Mutations in a helical minibinder against a Fusarium gag domain protein

The binder covers a largely helical surface near the C-terminal end of a Fusarium retrotransposon gag domain-containing protein, where aliphatic and aromatic side chains lie among charged ones. Every outcome here is a judgment from a computed interface, and neither the structures nor the affinities have been measured.

Target sequence: MALFSPKREGLAATLSKPGDFLDWEHAYRIQAERLDLQQYLKRKTFLRDKPALPDIRKRKYTKTAQAQRTIRSETQESQESSQDNIQETANGTWVVSDLTEQGQKTFQQDLAFYQLEERIFTDEKKALGTLKDWVLRTVSPSFIRTCCQPHESIYEWHHNFRARCGRSEADETRDARNRYLTLLKTAPKTTSQAIQWLDKWEEALAKGQQRKVPETLYCSS

Starting binder, with 67 residues in two helices: SEEEIKRRIRRLMDRLLRKIYKMIDIGDDGLSPEEEEEFGEEIDEINDELTEAQEEFAEELEEEEEE

Backbone model:
Amino acid sequence: MALFSPKREGLAATLSKPGDFLDWEHAYRIQAERLDLQQYLKRKTFLRDKPALPDIRKRKYTKTAQAQRTIRSETQESQESSQDNIQETANGTWVVSDLTEQGQKTFQQDLAFYQLEERIFTDEKKALGTLKDWVLRTVSPSFIRTCCQPHESIYEWHHNFRARCGRSEADETRDARNRYLTLLKTAPKTTSQAIQWLDKWEEALAKGQQRKVPETLYCSS
Amino acid sequence: SEEEIKRRIRRLMDRLLRKIYKMIDIGDDGLSPEEEEEFGEEIDEINDELTEAQEEFAEELEEEEEE
């Protein structure tokens, strides 16, 4: 609904100075999750190539004997040096009626697959554009100039923002270590606390192991 | 030594987790107030020992890095 726009305080964060980063990053992750782009934040990921329409000229789309006679008369002297699996017509175009029944079935299957892939590509391209627009609207021009190069992925933009705001891999490792050790000091004493503590502990352990925090490595065996 | 400290930490973690899993298995309506206090005291004792072992481990790592 249009009145449901996430413009409230928790989703309207801006990044204009290093102190804004943690609140802005939280909002950024929510936006990425809403767009199903969480994986683009975890690693450098490129949008796949735009899918190509199936090429009816390919030999796997078998042609009737009549159509093949045209190919033999038009292309006998030339070698298919660059496109061994491509067939040509006298008028430079194939139509679906030139295909055998099996050729038409194969072409229709490939066209259906193309349509699915084209939709997925279009949806992802639009989602990435939406997320990039959100970043460009919420980040100051100074941060854009230094952290957002056109050839970079949204993963690299996020990493650059973190670096400029003073967060580094060492800081993230230290935070993971501190979170894990602090949780151990607050082990639960009641049943109701135990379930919540166990969930937090498992998360902190996994994060520490991912960052190779020494204190967490003994639990993996 | 470093290996002894690691083994102690592992044993303490195993003890702690076993207690926590037992609390969860028993559930909200399975423990008397006295039994919850006893679990709490055991967990406090394990946590104190674990804190000491983790501090010893951290000191051992710092000594290796000073070289």

The binder's first helix lies along target Trp197, Leu198, Trp201 and Tyr218, and its second runs past target Lys189, Leu184 and Pro214. All mutations are in the binder, and all residues numbered above 67 belong to the target. Each design is made from and compared with the reference, the best design so far, which is initially the starting binder.

D14E/Q54S is computed to be unfavorable. Binder Asp14 has no lasting contact with the target, whereas Gln54 rests against target Leu181 and Glu215. Serine may be too short to reach them, but the mutant cannot be placed reliably on the target, so its contacts are unknown.

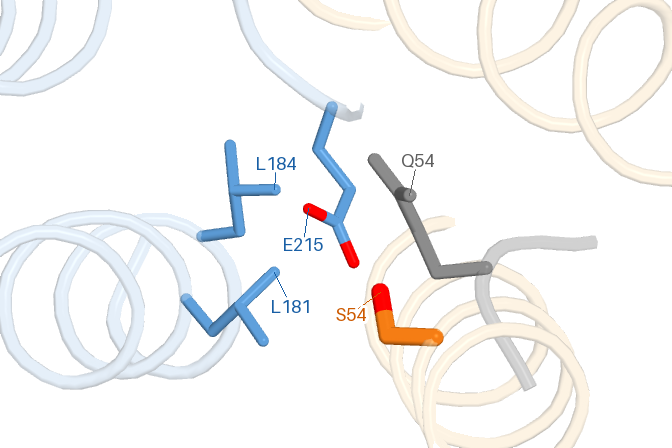
Q54S is shown with target Leu181, Leu184 and Glu215, with the old side chain gray, the new one orange and the target's residues blue, as in the other close-ups. Here and below, any dashes link polar atoms that lie close in one sampled model; some don't hold up in repeat predictions, and the text doesn't count them.

L50Y/F57L is predicted to destabilize the complex. In the reference, binder Leu50 meets target Leu184, and Phe57 lies against Pro214, Glu215 and Tyr218. The pair adds bulk and a hydroxyl at one nonpolar contact and removes a ring from another. With no dependable model of the complex, their effects cannot be separated.

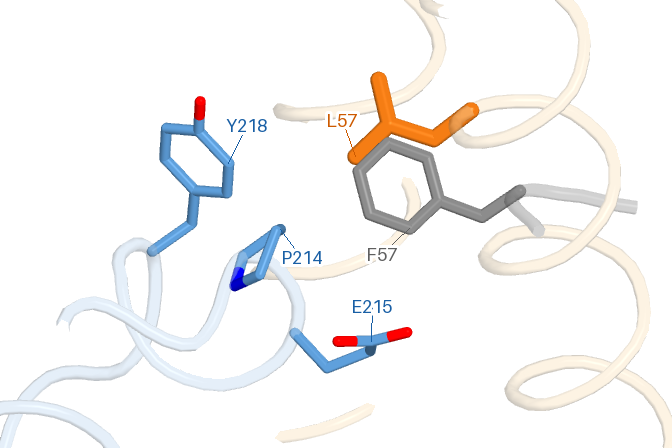
F57L is shown beside target Pro214, Glu215 and Tyr218.

The computed effect of L17E/D28A is unfavorable, and the binder's position becomes uncertain. Binder Leu17 sits against target Trp201, while the loop residue Asp28 only grazes Thr191 and Ser192. Partly burying a carboxylate against the indole ring is a plausible cost.

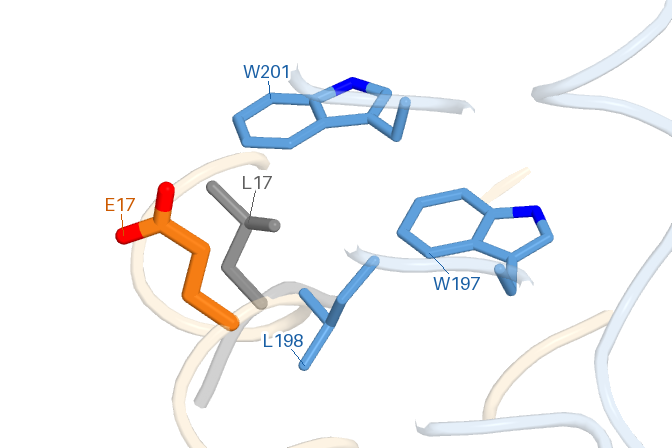
L17E is shown near target Trp197, Leu198 and Trp201.

R10M/G40K is also predicted to destabilize the complex, leaving no trustworthy binding geometry. Binder Arg10 hydrogen-bonds to the backbone of target Tyr218, which a methionine side chain cannot do. Binder Gly40 lies at the edge of target Lys189, so a lysine there could also bring like charges together.

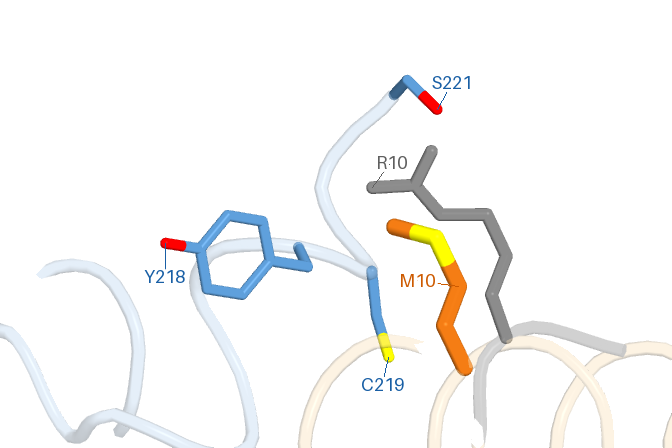
R10M is shown with target Tyr218, Cys219 and Ser221.

E36D/D44E is computed to be roughly neutral, and the reference stays. Binder Glu44 keeps the salt bridge that Asp44 makes with target Lys189 and also leans its longer chain against that lysine. Binder position 36 remains peripheral. Both mutations preserve charge, and the flexible lysine can presumably accommodate either length of acid.

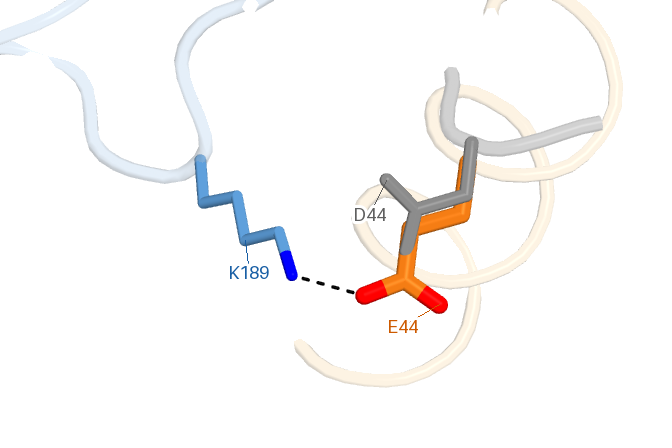
D44E is shown next to target Lys189.

For I9M/G27T, the prediction is a less stable complex. Binder Ile9 contacts target Tyr218, and Gly27, at the end of the first helix, just reaches Thr191. Methionine is more flexible than isoleucine, and threonine needs more room than glycine, but the model is too uncertain to show whether either matters.

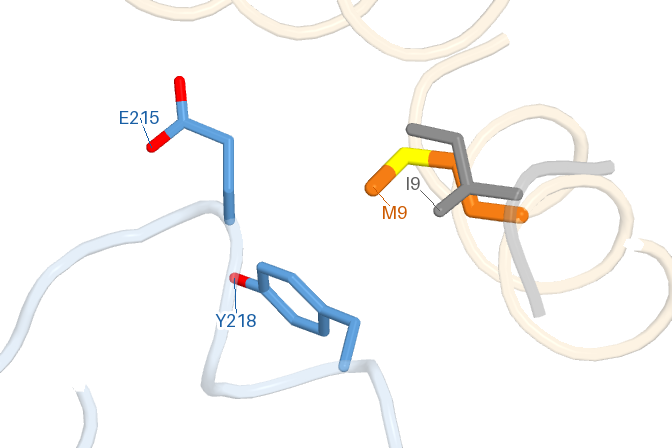
I9M is shown with target Glu215 and Tyr218.

G27H/N47W is computed to be unfavorable, again without a reliable placement. Binder Asn47 lies against target Lys185 and hydrogen-bonds to its backbone. Tryptophan probably cannot reproduce so close a polar contact, and histidine at binder position 27 may crowd target Thr191.

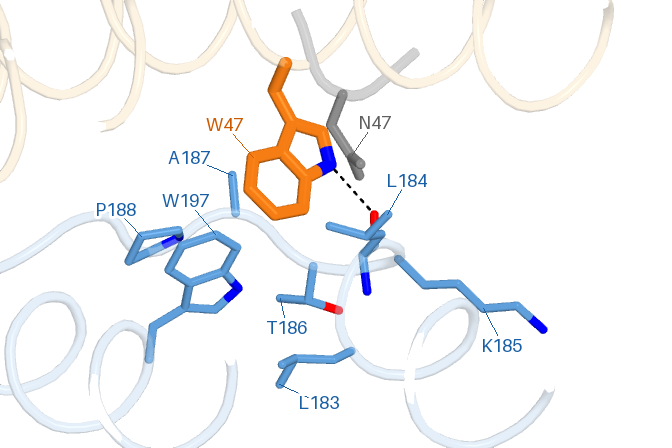
N47W is shown among target residues Leu183 through Pro188 and Trp197.

K6R/A58M is predicted to stabilize the complex by a large margin and becomes the reference. Binder Arg6 lies against target Tyr218, as the lysine did. Where binder Ala58 only brushes target Arg177, Met58 reaches Pro214 and Glu215. The surroundings adjust: binder Met13 gains Tyr218, Phe57 gives up Glu215 and Tyr218, and Ile24 loses Leu198. Methionine filling space beside the proline is an attractive explanation, although the arginine may share the credit.

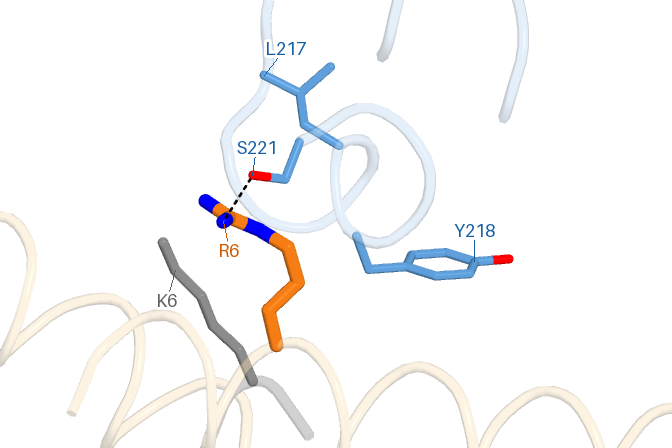
K6R is shown with target Leu217, Tyr218 and Ser221.

I20V/F57L is computed to be favorable and is carried forward as the new reference. Binder Val20 keeps the isoleucine's contacts with target Pro188 and Trp197, though not with Ala194. Binder Leu57 retains Pro214, by now the phenylalanine's only partner, and Arg6 gains a hydrogen bond to that proline's backbone. The smaller side chains may let the helices settle differently. F57L also appeared in the unfavorable L50Y/F57L, so either Tyr50 was the difficulty there or the effect of Leu57 depends on its surroundings.

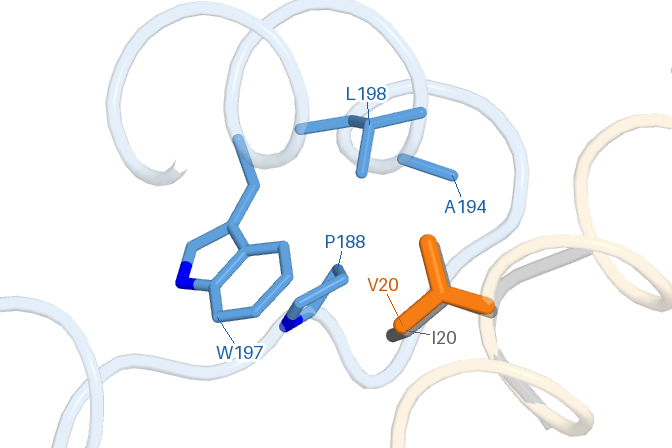
I20V is shown with target Pro188, Ala194, Trp197 and Leu198.

A large predicted destabilization follows from Q54Y/L61W. Binder Gln54 contacts target Glu215, and Tyr54 adds both a hydrogen bond to that residue's backbone and contact with Leu184. Binder Trp61 meets target Pro214, as the leucine did. However, binder Arg6 loses its hydrogen bond to Pro214, Leu57 comes away from the same proline, and Met58 loses Glu215. The two rings appear to make their own contacts at the expense of their neighbors' fit.

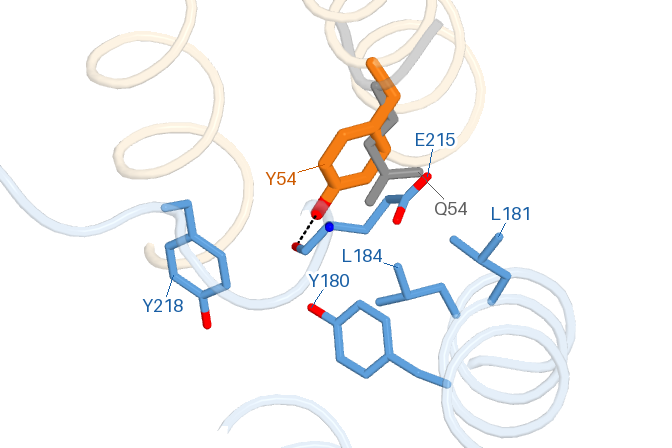
Q54Y is shown with target Tyr180, Leu181, Leu184, Glu215 and Tyr218.

D14R/E52D leaves the predicted stability about the same and is not kept. Neither binder position engages the target consistently before or after mutation, which probably explains why even a charge reversal passes unnoticed. A new hydrogen bond from the backbone of binder Gly27 to target Thr191 brings no evident benefit.

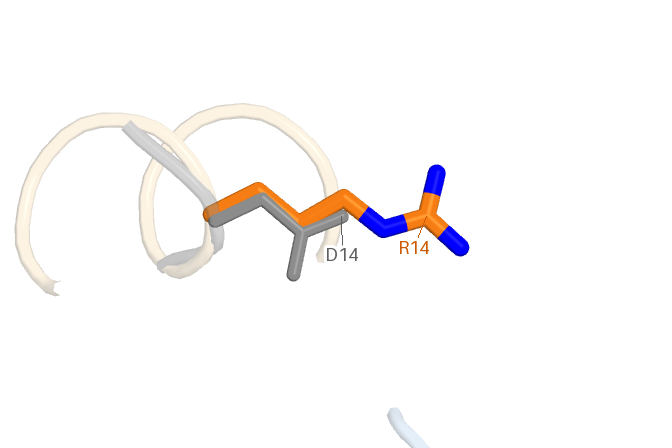
D14R is shown alone, as no target residue is close enough to be drawn.

Y21M/G27L is computed to be strongly unfavorable. Binder Tyr21 rests on target Leu198, which Met21 scarcely reaches. Binder Leu27 makes fuller contact with target Thr191 than glycine does and adds Ile195, yet the design suffers. Losing the ring may be costly, or the helix end may need glycine's backbone freedom, since threonine and histidine at position 27 also came in unfavorable pairs.

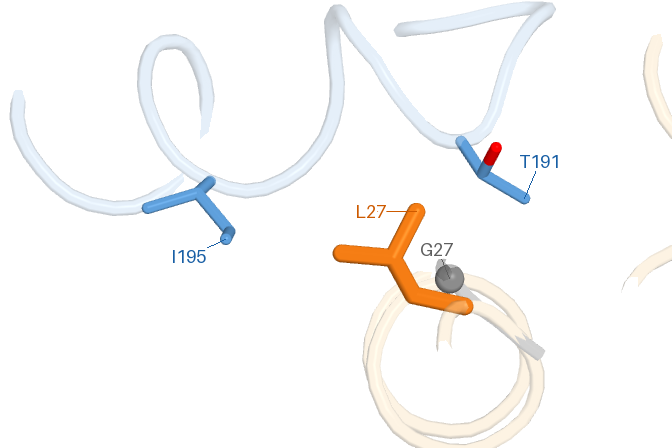
G27L is shown against target Thr191 and Ile195.

I9L/L31F is predicted to destabilize the complex. Binder Leu9 keeps only a glancing contact with target Tyr218, where isoleucine sits firmly. In the binder's loop, Leu31 contacts target Thr191, but Phe31 finds no stable partner. Both replacements are hydrophobic, so the loss more likely reflects shape than polarity.

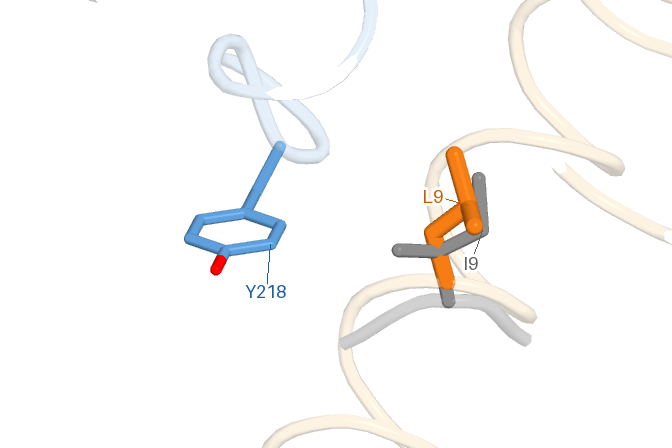
I9L is shown beside target Tyr218.

R10V/L17T proves strongly unfavorable in the computation and yields no dependable arrangement of the complex. In the reference, binder Arg10 lies against target Tyr218 and Leu17 against Trp201. Both replacements are shorter and β-branched, which could reduce their reach and weaken the first helix. This pair alone cannot show which is responsible.

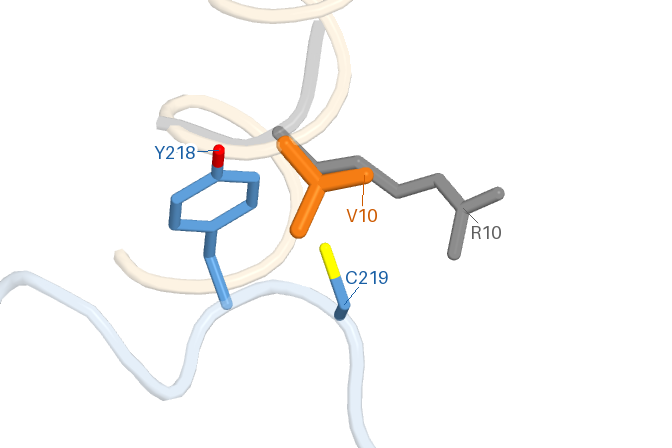
R10V is shown near target Tyr218 and Cys219, with the variant laid onto the earlier design's pose.

M13Q/L17T is predicted to stabilize the complex and becomes the reference. Binder Met13 contacts target Leu184, Trp201 and Tyr218. Gln13 keeps Trp201, reaches Leu205, and hydrogen-bonds to Tyr180 and the backbone of Glu215. Binder Thr17 replaces leucine's nonpolar contact with a hydrogen bond to Trp201.

Around them, binder Leu16 gains Trp201, Val20 gains Leu198, and Tyr21 hydrogen-bonds to Glu202, while Ile9 leaves Tyr218 and Leu61 leaves Pro214. The aromatic patch thus seems to accept neutral polar groups that find partners. Because L17T occurs in both this design and the previous one, the earlier loss may stem from R10V, or Thr17 may need Gln13 beside it.

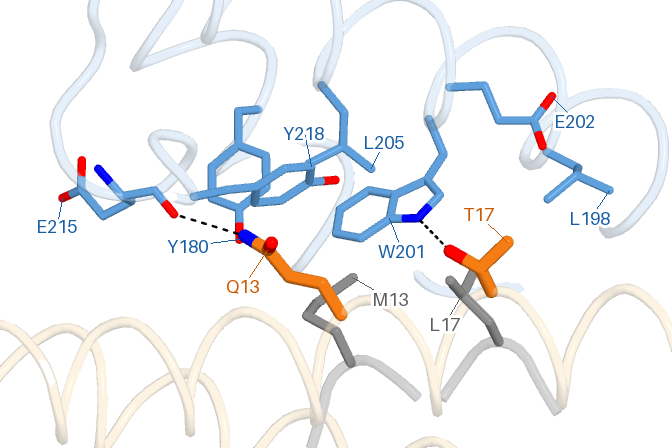
M13Q/L17T is shown with target Tyr180, Leu198, Trp201, Glu202, Leu205, Glu215 and Tyr218.

With D44G/T51L, the computed stability is essentially unchanged, and the reference stands. Binder Gly44 gives up the salt bridge to target Lys189, while Leu51 turns threonine's marginal contact with Leu184 into a full one. Binder Tyr21 also stops packing against Glu202. Gains and losses may cancel, or the salt bridge may simply contribute little.

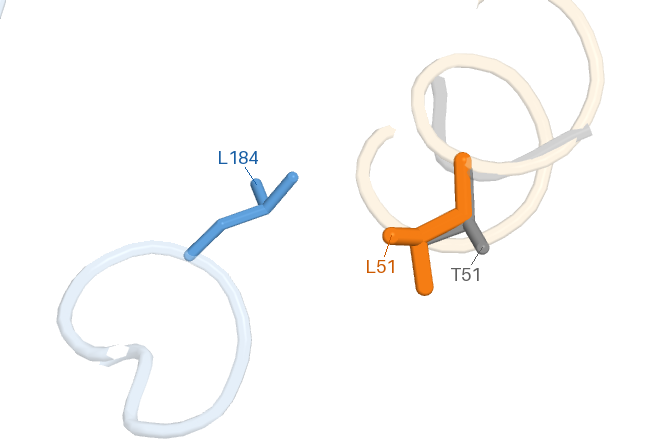
T51L is shown next to target Leu184.

E36A/L57A is predicted to destabilize the complex severely, and no reliable placement is found. Binder Glu36 only skims target Lys189 and Thr190, whereas Leu57 covers Pro214. Alanine is probably too small to do the job that phenylalanine and leucine both perform there, although loss of the acid could contribute.

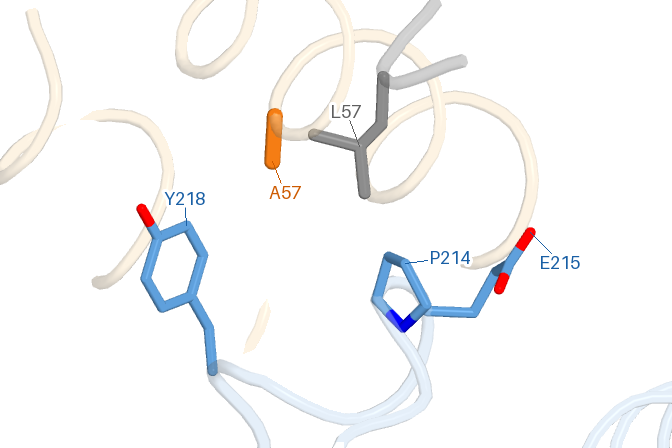
L57A is shown with target Pro214, Glu215 and Tyr218.

The best design overall carries K6R/M13Q/L17T/I20V/F57L/A58M. It is computed to be far more favorable than the starting binder, and its interface is modelled with confidence.

Final binder: SEEEIRRRIRRLQDRLTRKVYKMIDIGDDGLSPEEEEEFGEEIDEINDELTEAQEELMEELEEEEEE

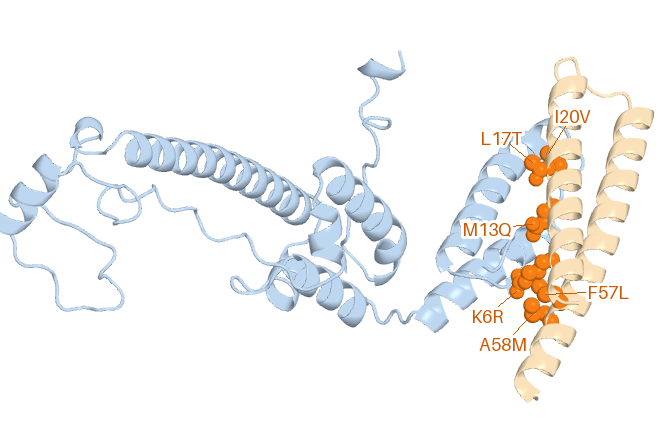
The whole final complex is shown with the target pale blue, the binder pale orange and the side chains that differ from the start as orange spheres.

The predictions favor a binder that combines nonpolar packing with well-placed hydrogen bonds, although paired mutations leave each residue's share uncertain. On the first helix, Leu16, Val20 and Ile24 supply aliphatic cover for target Pro188, Ala194, Ile195, Trp197, Leu198 and Trp201. Beside them, neutral polar Gln13 and Thr17 bond to target Tyr180, the Glu215 backbone and Trp201, while Tyr21 offers a ring to Leu198 and a hydroxyl to Glu202. Near the target's C terminus, the models favor long basic side chains, with binder Arg6 bonding to the backbone of Pro214 and Leu217 and Arg10 lying against Tyr218.

On the second helix, the preferred arrangement has Leu57 and Met58 over target Pro214, Gln54 bonding to Tyr180, and Asn47 and Leu50 against Leu184. Binder positions 14, 44 and 52 look more tolerant. The predictions argue against an acid at binder position 17, replacement of Arg10 or Gly27, very short side chains at 54 or 57, and large aromatic rings at 47, 50, 54 or 61. Added bulk looks most promising where it fills open space, as at position 58, and least promising where it displaces neighboring contacts.